The target is the chaperone protein Skp from unclassified Alphaproteobacteria.

Target sequence: MRIFFLYFFFIFFCLSASSQDIATIKLSYLIENSNAYINFIENLEVKKKSFYDILVQDEKILKERKAEIENSKLILNDEEINNLASIYNEDLKVYQKKVEKYNYFVNNNIDTNQKMLIQEIIQIVKEISLEKNFSIILNEDQYFLSSENIDISKIVLNKLNNKSINLELIND

Starting minibinder sequence: SPSLEEILEEQDRRGGGGRVPRGLAAYIDDPEELESRIAQAEEALAEATDPNLREGLEKLLEELREVRERNREEAAAA

All structures and binding effects here are predicted rather than measured, and they may be mistaken.

Round 1. Does mutating the binder's glutamine 40 to tyrosine and glutamate 55 to leucine improve or worsen predicted binding?

Result: It worsens it greatly, so the starting design remains the incumbent, the best so far. Binder Gln40 only grazes target Ser135 and Ile136, and the larger tyrosine still just brushes Ile136. Leu55 gives up the glutamate's faint contact with target Gln142. These small changes do not explain so large a loss.

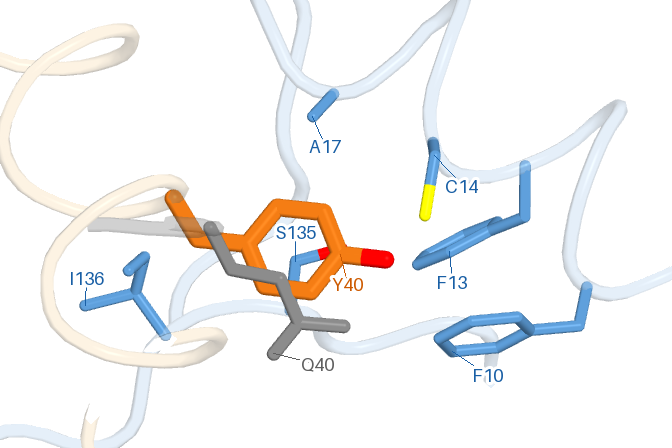
Glutamine 40 to tyrosine near target Ser135 and Ile136, with the old side chain gray, the new one orange and target residues blue. Here and below, any dashes link polar atoms that lie close in one sampled model; the text counts only contacts that most of the models share.

Round 2. What's the likely effect of changing glutamate 33 to tyrosine and leucine 60 to methionine?

Result: A predicted gain in binding, and both mutations carry forward. In the binder's second helix, position 33 trades a salt bridge with target Lys126 for packing against that lysine. In the third helix, Met60 keeps the leucine's contact with target Leu138 and also reaches Ile136. Flexible methionine may fit this hydrophobic strand better, though the gain could come from either mutation.

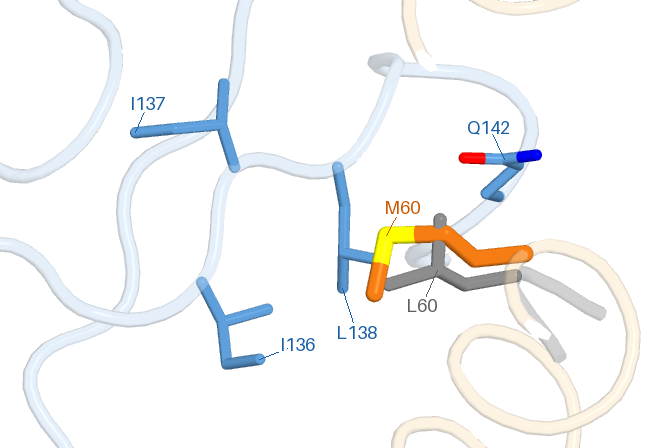
Leucine 60 to methionine, with target Ile136, Ile137, Leu138 and Gln142.

Round 3. What's the verdict on tyrosine 33 to phenylalanine with leucine 53 to isoleucine?

Result: Unfavourable, with much weaker predicted binding. In the incumbent, Tyr33 lies against target Lys126 and Leu53 against target Ile22. The variant cannot be placed reliably, so its contacts are unknown. Either the missing hydroxyl or isoleucine's branching near the helix backbone could matter.

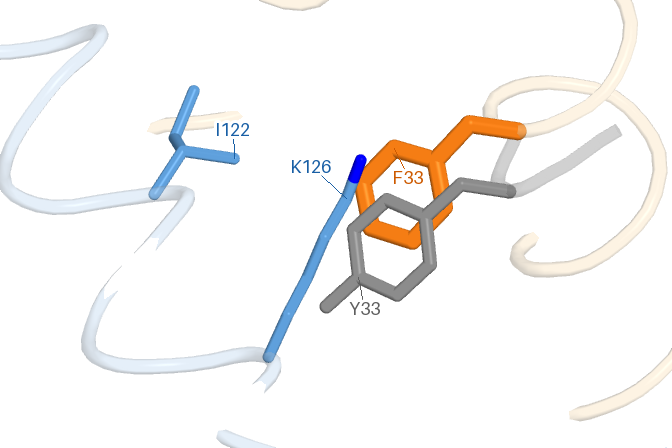
Tyrosine 33 to phenylalanine, with target Ile122 and Lys126.

Round 4. What verdict would you give leucine 8 to proline, glycine 17 to serine and tyrosine 33 to phenylalanine?

Result: Unfavourable; predicted binding goes down sharply. Binder Leu8 rests on target Tyr52 and Tyr102, whereas Pro8 meets Gln96 as the binder shifts. Ser17 loses the glycine's backbone hydrogen bond to target Ser28, while Phe33 keeps the packing with target Lys126. Proline disrupts helices, so distortion of the binder's first helix is a plausible cause.

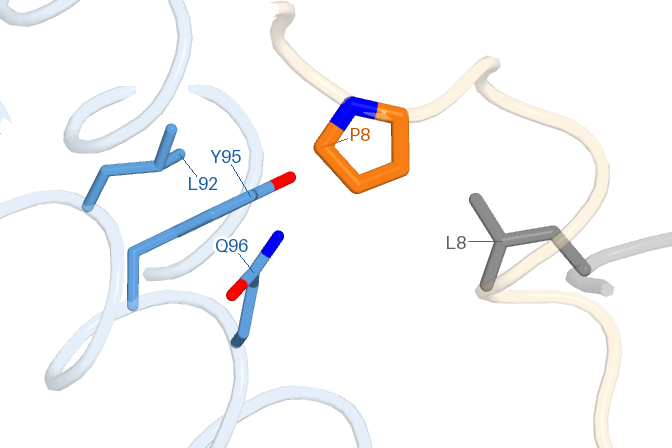
Leucine 8 to proline, with target Leu92, Tyr95 and Gln96 and the old binder laid onto the new pose.

Round 5. Pick the word for predicted binding after glutamate 47 to proline and glutamate 63 to aspartate: stronger or weaker?

Result: Neither; it is about equal, and the incumbent stays. The shorter Asp63 preserves the hydrogen bond to target Gln142. Pro47 drops the glutamate's hydrogen bond to target Gln20, which suggests that bond is dispensable, although new contacts from the binder's loop may compensate.

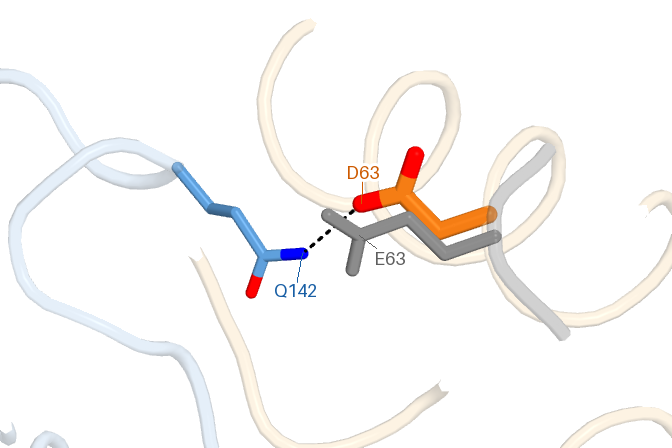
Glutamate 63 to aspartate, with target Gln142.

Round 6. Can you tell whether isoleucine 7 to leucine, glutamate 47 to histidine and asparagine 52 to glycine improve or worsen binding?

Result: They are predicted to worsen it greatly. Binder Ile7 sits against target Tyr102 and Asn103, while Leu7 touches Val99 instead. His47 loses the hydrogen bond to target Gln20, and Gly52 loses the asparagine's packing with target Tyr143. With three sites altered, this round alone cannot assign the blame.

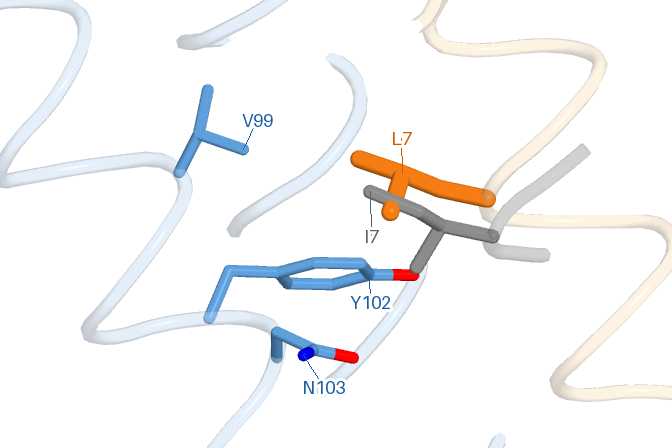
Isoleucine 7 to leucine, with target Val99, Tyr102 and Asn103.

Round 7. What's the likely effect of glutamine 11 to asparagine, glutamine 40 to glutamate and asparagine 52 to glycine?

Result: No real change is predicted, and none is kept. Asn11 still touches target Val106 but lacks the glutamine's hydrogen bond to Asn103. Binder position 40 remains peripheral, and Gly52 again gives up target Tyr143. Its tolerance here suggests that this glycine is not the main trouble in round 6.

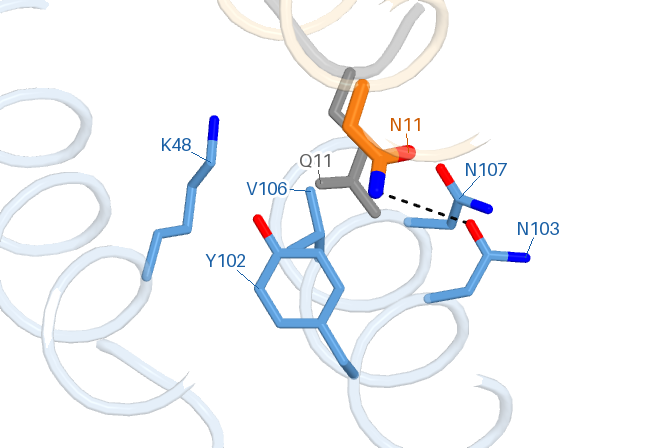
Glutamine 11 to asparagine, with target Tyr102, Asn103 and Val106.

Round 8. What's the verdict on aspartate 12 to glutamate with aspartate 29 to arginine?

Result: Unfavourable, with far weaker binding expected. Binder Asp12 forms a salt bridge with target Lys48 near the like-charged Glu45, and binder Asp29 skims target Gln119. No dependable complex emerges for the variant. Arginine might be repelled by nearby target lysines, but that is conjecture.

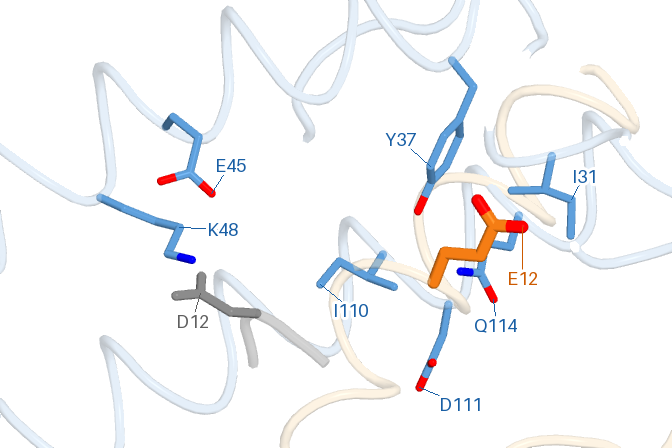
Aspartate 12 to glutamate, overlaid on the earlier pose, with target Glu45 and Lys48.

Round 9. What verdict would you give valine 20 to isoleucine, tyrosine 27 to methionine and aspartate 29 to glutamine?

Result: Unfavourable; computed binding falls steeply. In the incumbent's loop, Val20 touches target Leu27, Tyr27 lies across target Lys115 and Ile118, and Asp29 brushes target Gln119. The variant's placement is uncertain. Losing the broad aromatic ring may be costly, but that mutation is not tested alone.

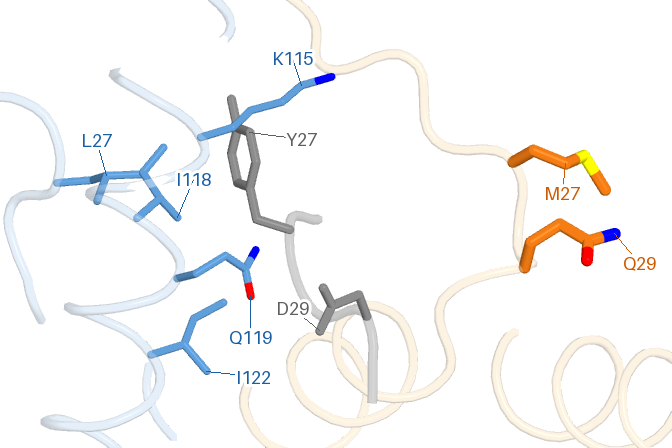
Tyrosine 27 to methionine and aspartate 29 to glutamine, overlaid on the earlier pose, with target Lys115, Ile118 and Gln119.

Round 10. Stronger or weaker: which describes binding after arginine 14 to tyrosine, glycine 17 to leucine and glutamate 47 to histidine?

Result: Stronger, by prediction, and this variant becomes the incumbent. Binder Gly17 offers only a backbone hydrogen bond to target Ser28. Leu17 nestles against target Tyr37 and Ile41, and its backbone bonds to Tyr37 and Gln114. Tyr14 and His47 make no lasting contact, giving up the arginine's links to target Asn107, Asp111 and Gln114 and the glutamate's to Gln20.

Covering the hydrophobic patch plausibly outweighs those polar losses, though no mutation is isolated. With His47 tolerated here, suspicion for round 6 also moves toward binder Leu7.

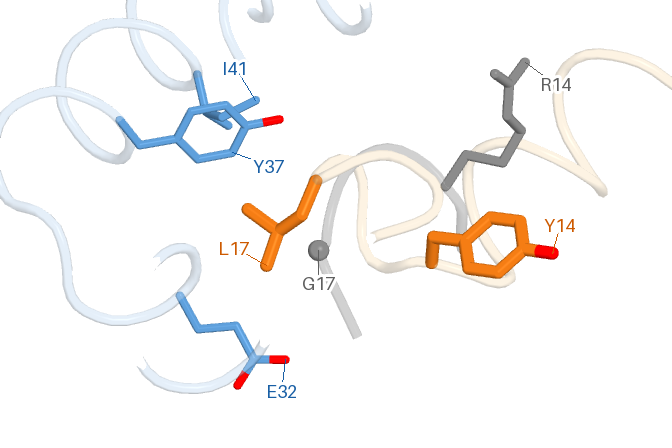
Glycine 17 to leucine and arginine 14 to tyrosine, with target Glu32, Tyr37 and Ile41 and the old binder laid onto the new pose.

Round 11. Do proline 21 to phenylalanine and glutamate 63 to threonine improve or worsen binding?

Result: They worsen predicted binding severely. Binder Pro21 rests on target Ile118, and binder Glu63 hydrogen bonds to target Gln142. The variant finds no trustworthy position. Proline's rigidity may help shape the loop, and threonine may be too short for a bond that both glutamate and aspartate make.

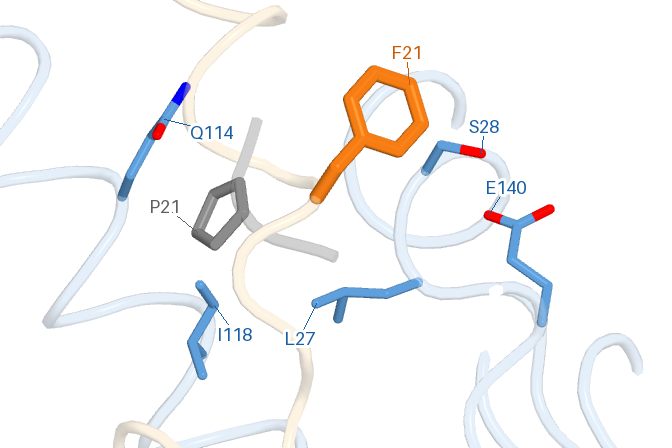
Proline 21 to phenylalanine, with target Leu27, Gln114 and Ile118.

Round 12. What's the likely effect of arginine 22 to glutamine, leucine 24 to tyrosine and leucine 57 to aspartate?

Result: A large predicted loss in binding. The incumbent's Arg22 pairs with target Asp141, its Leu24 fits among target Ile25, Leu27 and Ile122, and its Leu57 covers target Ile136. The new contacts cannot be read with confidence. Removing a salt bridge, crowding a hydrophobic site and putting a charge against isoleucine could each contribute.

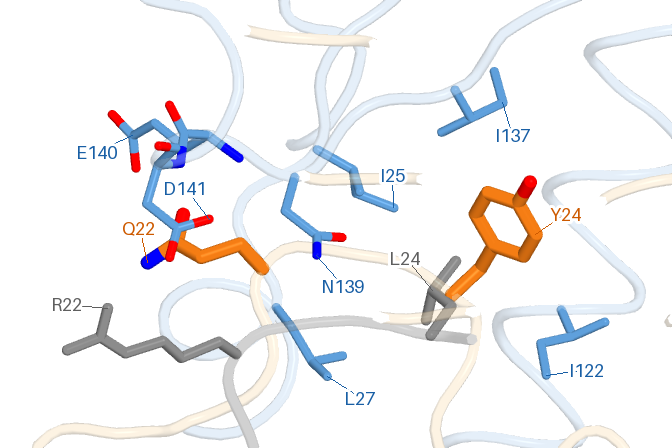
Leucine 24 to tyrosine and arginine 22 to glutamine, overlaid on the earlier pose, with target Ile25, Leu27, Ile122 and Asp141.

Round 13. What's the verdict on glycine 23 to isoleucine, tyrosine 27 to isoleucine and glutamine 40 to tryptophan?

Result: Unfavourable, with much weaker modelled binding. Where binder Gly23 and Gln40 make little contact, Ile23 presses on target Gln114, Lys115 and Ile118, and Trp40 on Ser135. Ile27 keeps the tyrosine's neighbours but loses the backbone hydrogen bond to target Gln119. The binder shifts, and its Leu17 no longer bonds to target Tyr37, so the added bulk may be displacing the loop.

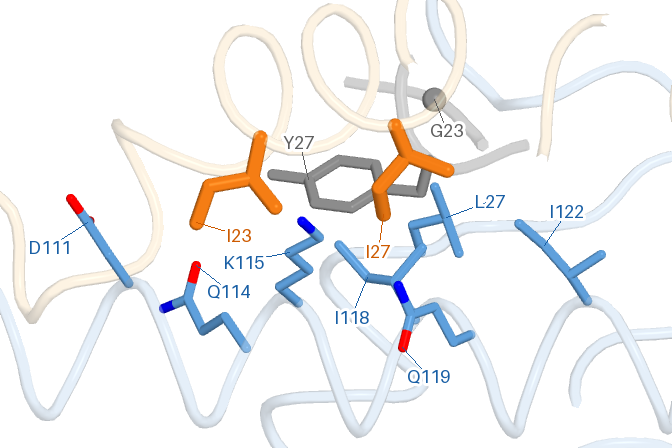
Tyrosine 27 to isoleucine and glycine 23 to isoleucine, with target Gln114, Lys115, Ile118 and Gln119.

Round 14. What verdict would you give isoleucine 28 to alanine with alanine 41 to isoleucine?

Result: Unfavourable; predicted binding drops a long way. Binder Ile28 and Ala41 only graze target Ile122 and Ile136, respectively, and the variant has no reliable placement. Such slight contacts do not explain the loss; the binder's own fold may be disturbed.

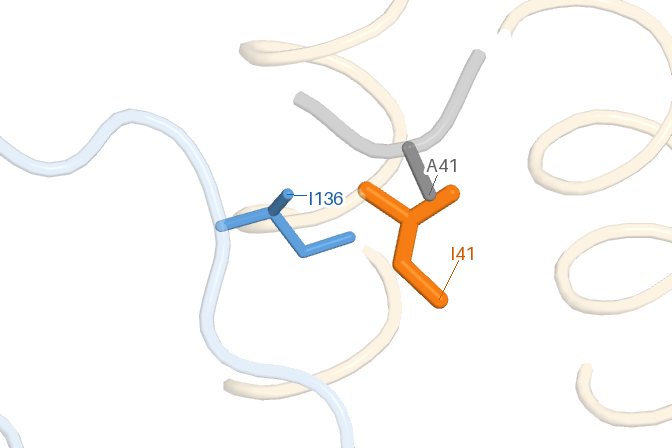
Alanine 41 to isoleucine, with target Ile136.

Round 15. Pick the word for binding after leucine 4 to isoleucine, isoleucine 7 to glutamine and leucine 8 to phenylalanine: stronger or weaker?

Result: Weaker, according to the prediction. Along the binder's first helix, Ile4 keeps target Leu55 but exchanges Val99 and Tyr102 for Val56. Gln7 replaces packing against target Tyr102 and Asn103 with a hydrogen bond to Asn103. Phe8 retains target Tyr52 and Tyr102 and adds Lys48. Thinner hydrophobic cover around Tyr102 may account for the decline.

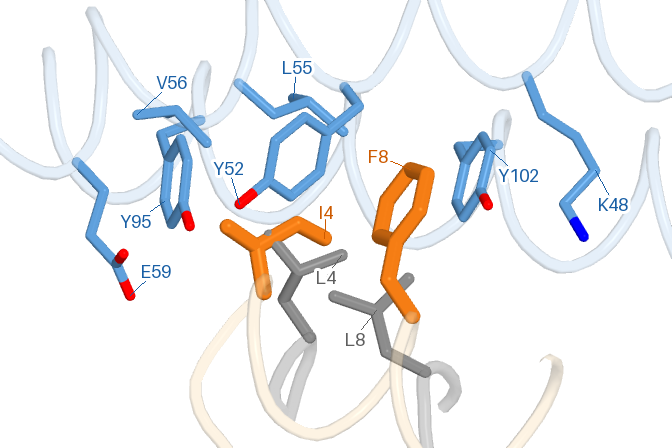
Leucine 4 to isoleucine and leucine 8 to phenylalanine, with target Lys48, Tyr52, Leu55, Val56 and Tyr102.

Round 16. Can you tell whether aspartate 29 to asparagine and tyrosine 33 to serine improve or worsen binding?

Result: They are expected to worsen it greatly. In the incumbent, Asp29 now hydrogen bonds to target Gln119, and Tyr33 leans on target Lys126. The variant's binding arrangement is unresolved. Serine is probably too small to replace the ring, though losing the aspartate's charge could matter too.

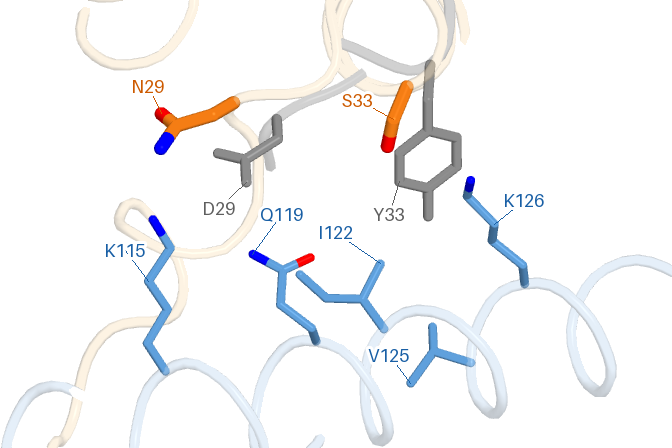
Tyrosine 33 to serine and aspartate 29 to asparagine, overlaid on the earlier pose, with target Gln119 and Lys126.

Round 17. What's the likely effect of glycine 16 to tryptophan, valine 20 to serine and leucine 24 to valine?

Result: A heavy loss in predicted binding. Unlike the glycine, Trp16 settles on target Glu32, Tyr37 and Ile41, but binder Leu17 loses those last two partners. Ser20 abandons the valine's contacts with target Leu27, Ser28 and Ile31. Val24 keeps target Ile122 and adds Asn139, yet misses Ile25 and Leu27. The loop appears to surrender more hydrophobic packing than it gains.

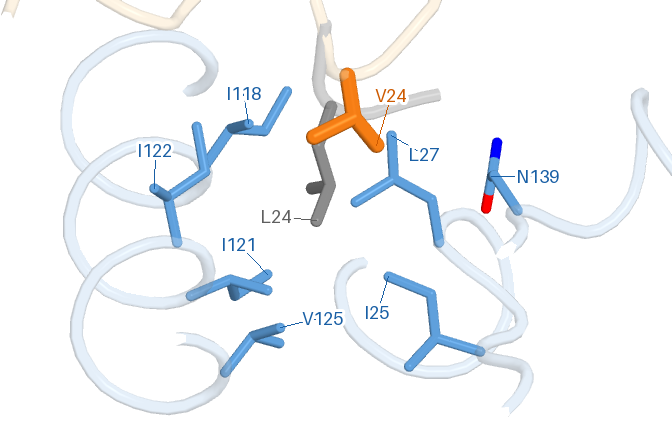
Leucine 24 to valine, with target Ile25, Leu27, Ile122 and Asn139.

Round 18. What's the verdict on valine 20 to threonine, arginine 37 to threonine and alanine 41 to tryptophan?

Result: Unfavourable, with far weaker computed binding. In the incumbent, Val20 touches target Leu27, Ser28 and Ile31, Arg37 bonds to the backbone of target Ser135, and Ala41 brushes target Ile136. The variant yields no convincing complex. Polarity at 20, shorter reach at 37 and bulk at 41 are all possible causes.

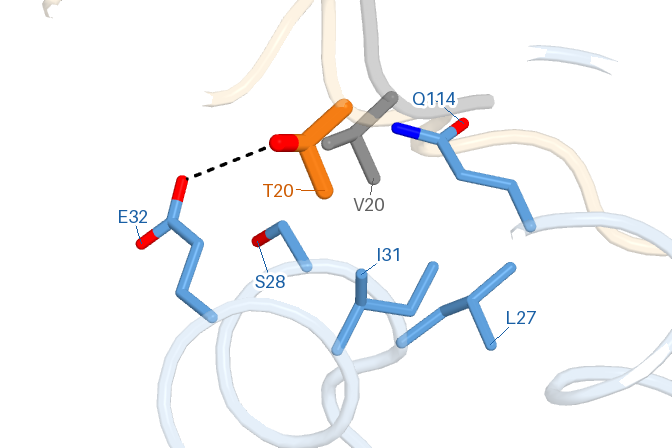
Valine 20 to threonine, with target Leu27, Ser28 and Ile31.

The best design overall is the incumbent from round 10, which has a confidently modelled interface and is predicted to bind better than the start. It carries arginine 14 to tyrosine, glycine 17 to leucine, glutamate 33 to tyrosine, glutamate 47 to histidine and leucine 60 to methionine.

Final sequence: SPSLEEILEEQDRYGGLGRVPRGLAAYIDDPEYLESRIAQAEEALAHATDPNLREGLEKMLEELREVRERNREEAAAA

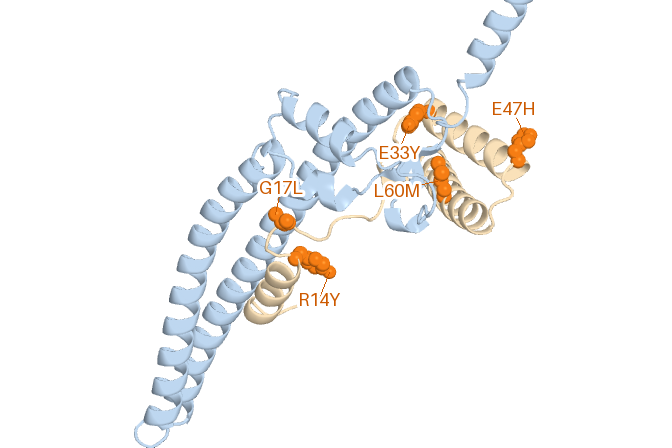
The whole final complex, with the target pale blue, the binder pale orange and side chains that differ from the start as orange spheres.

The predictions favour a binder that covers three largely hydrophobic regions of Skp, though every round combines mutations, so single-position preferences are inferences. On the binder's first helix, aliphatic Leu4, Ile7 and Leu8 gather around target Tyr102. In the loop, Leu17 covers target Tyr37 and Ile41, Val20 and Leu24 flank target Leu27, and Pro21 and aromatic Tyr27 meet target Ile118. On the third helix, Leu53, Leu57 and Met60 cover the target's strand residues Ile22, Ile136 and Leu138.

Around these regions, the favoured design sets Tyr33 against target Lys126, positive Arg22 beside target Asp141, and acidic side chains at 29 and 63 within hydrogen bonding reach of target Gln119 and Gln142. Binder positions 14, 47 and 52 seem more forgiving. The predictions argue against proline in the first helix, polar or smaller replacements at the hydrophobic anchors, and extra bulk at binder positions 16, 23, 40 and 41, even where it creates new contacts.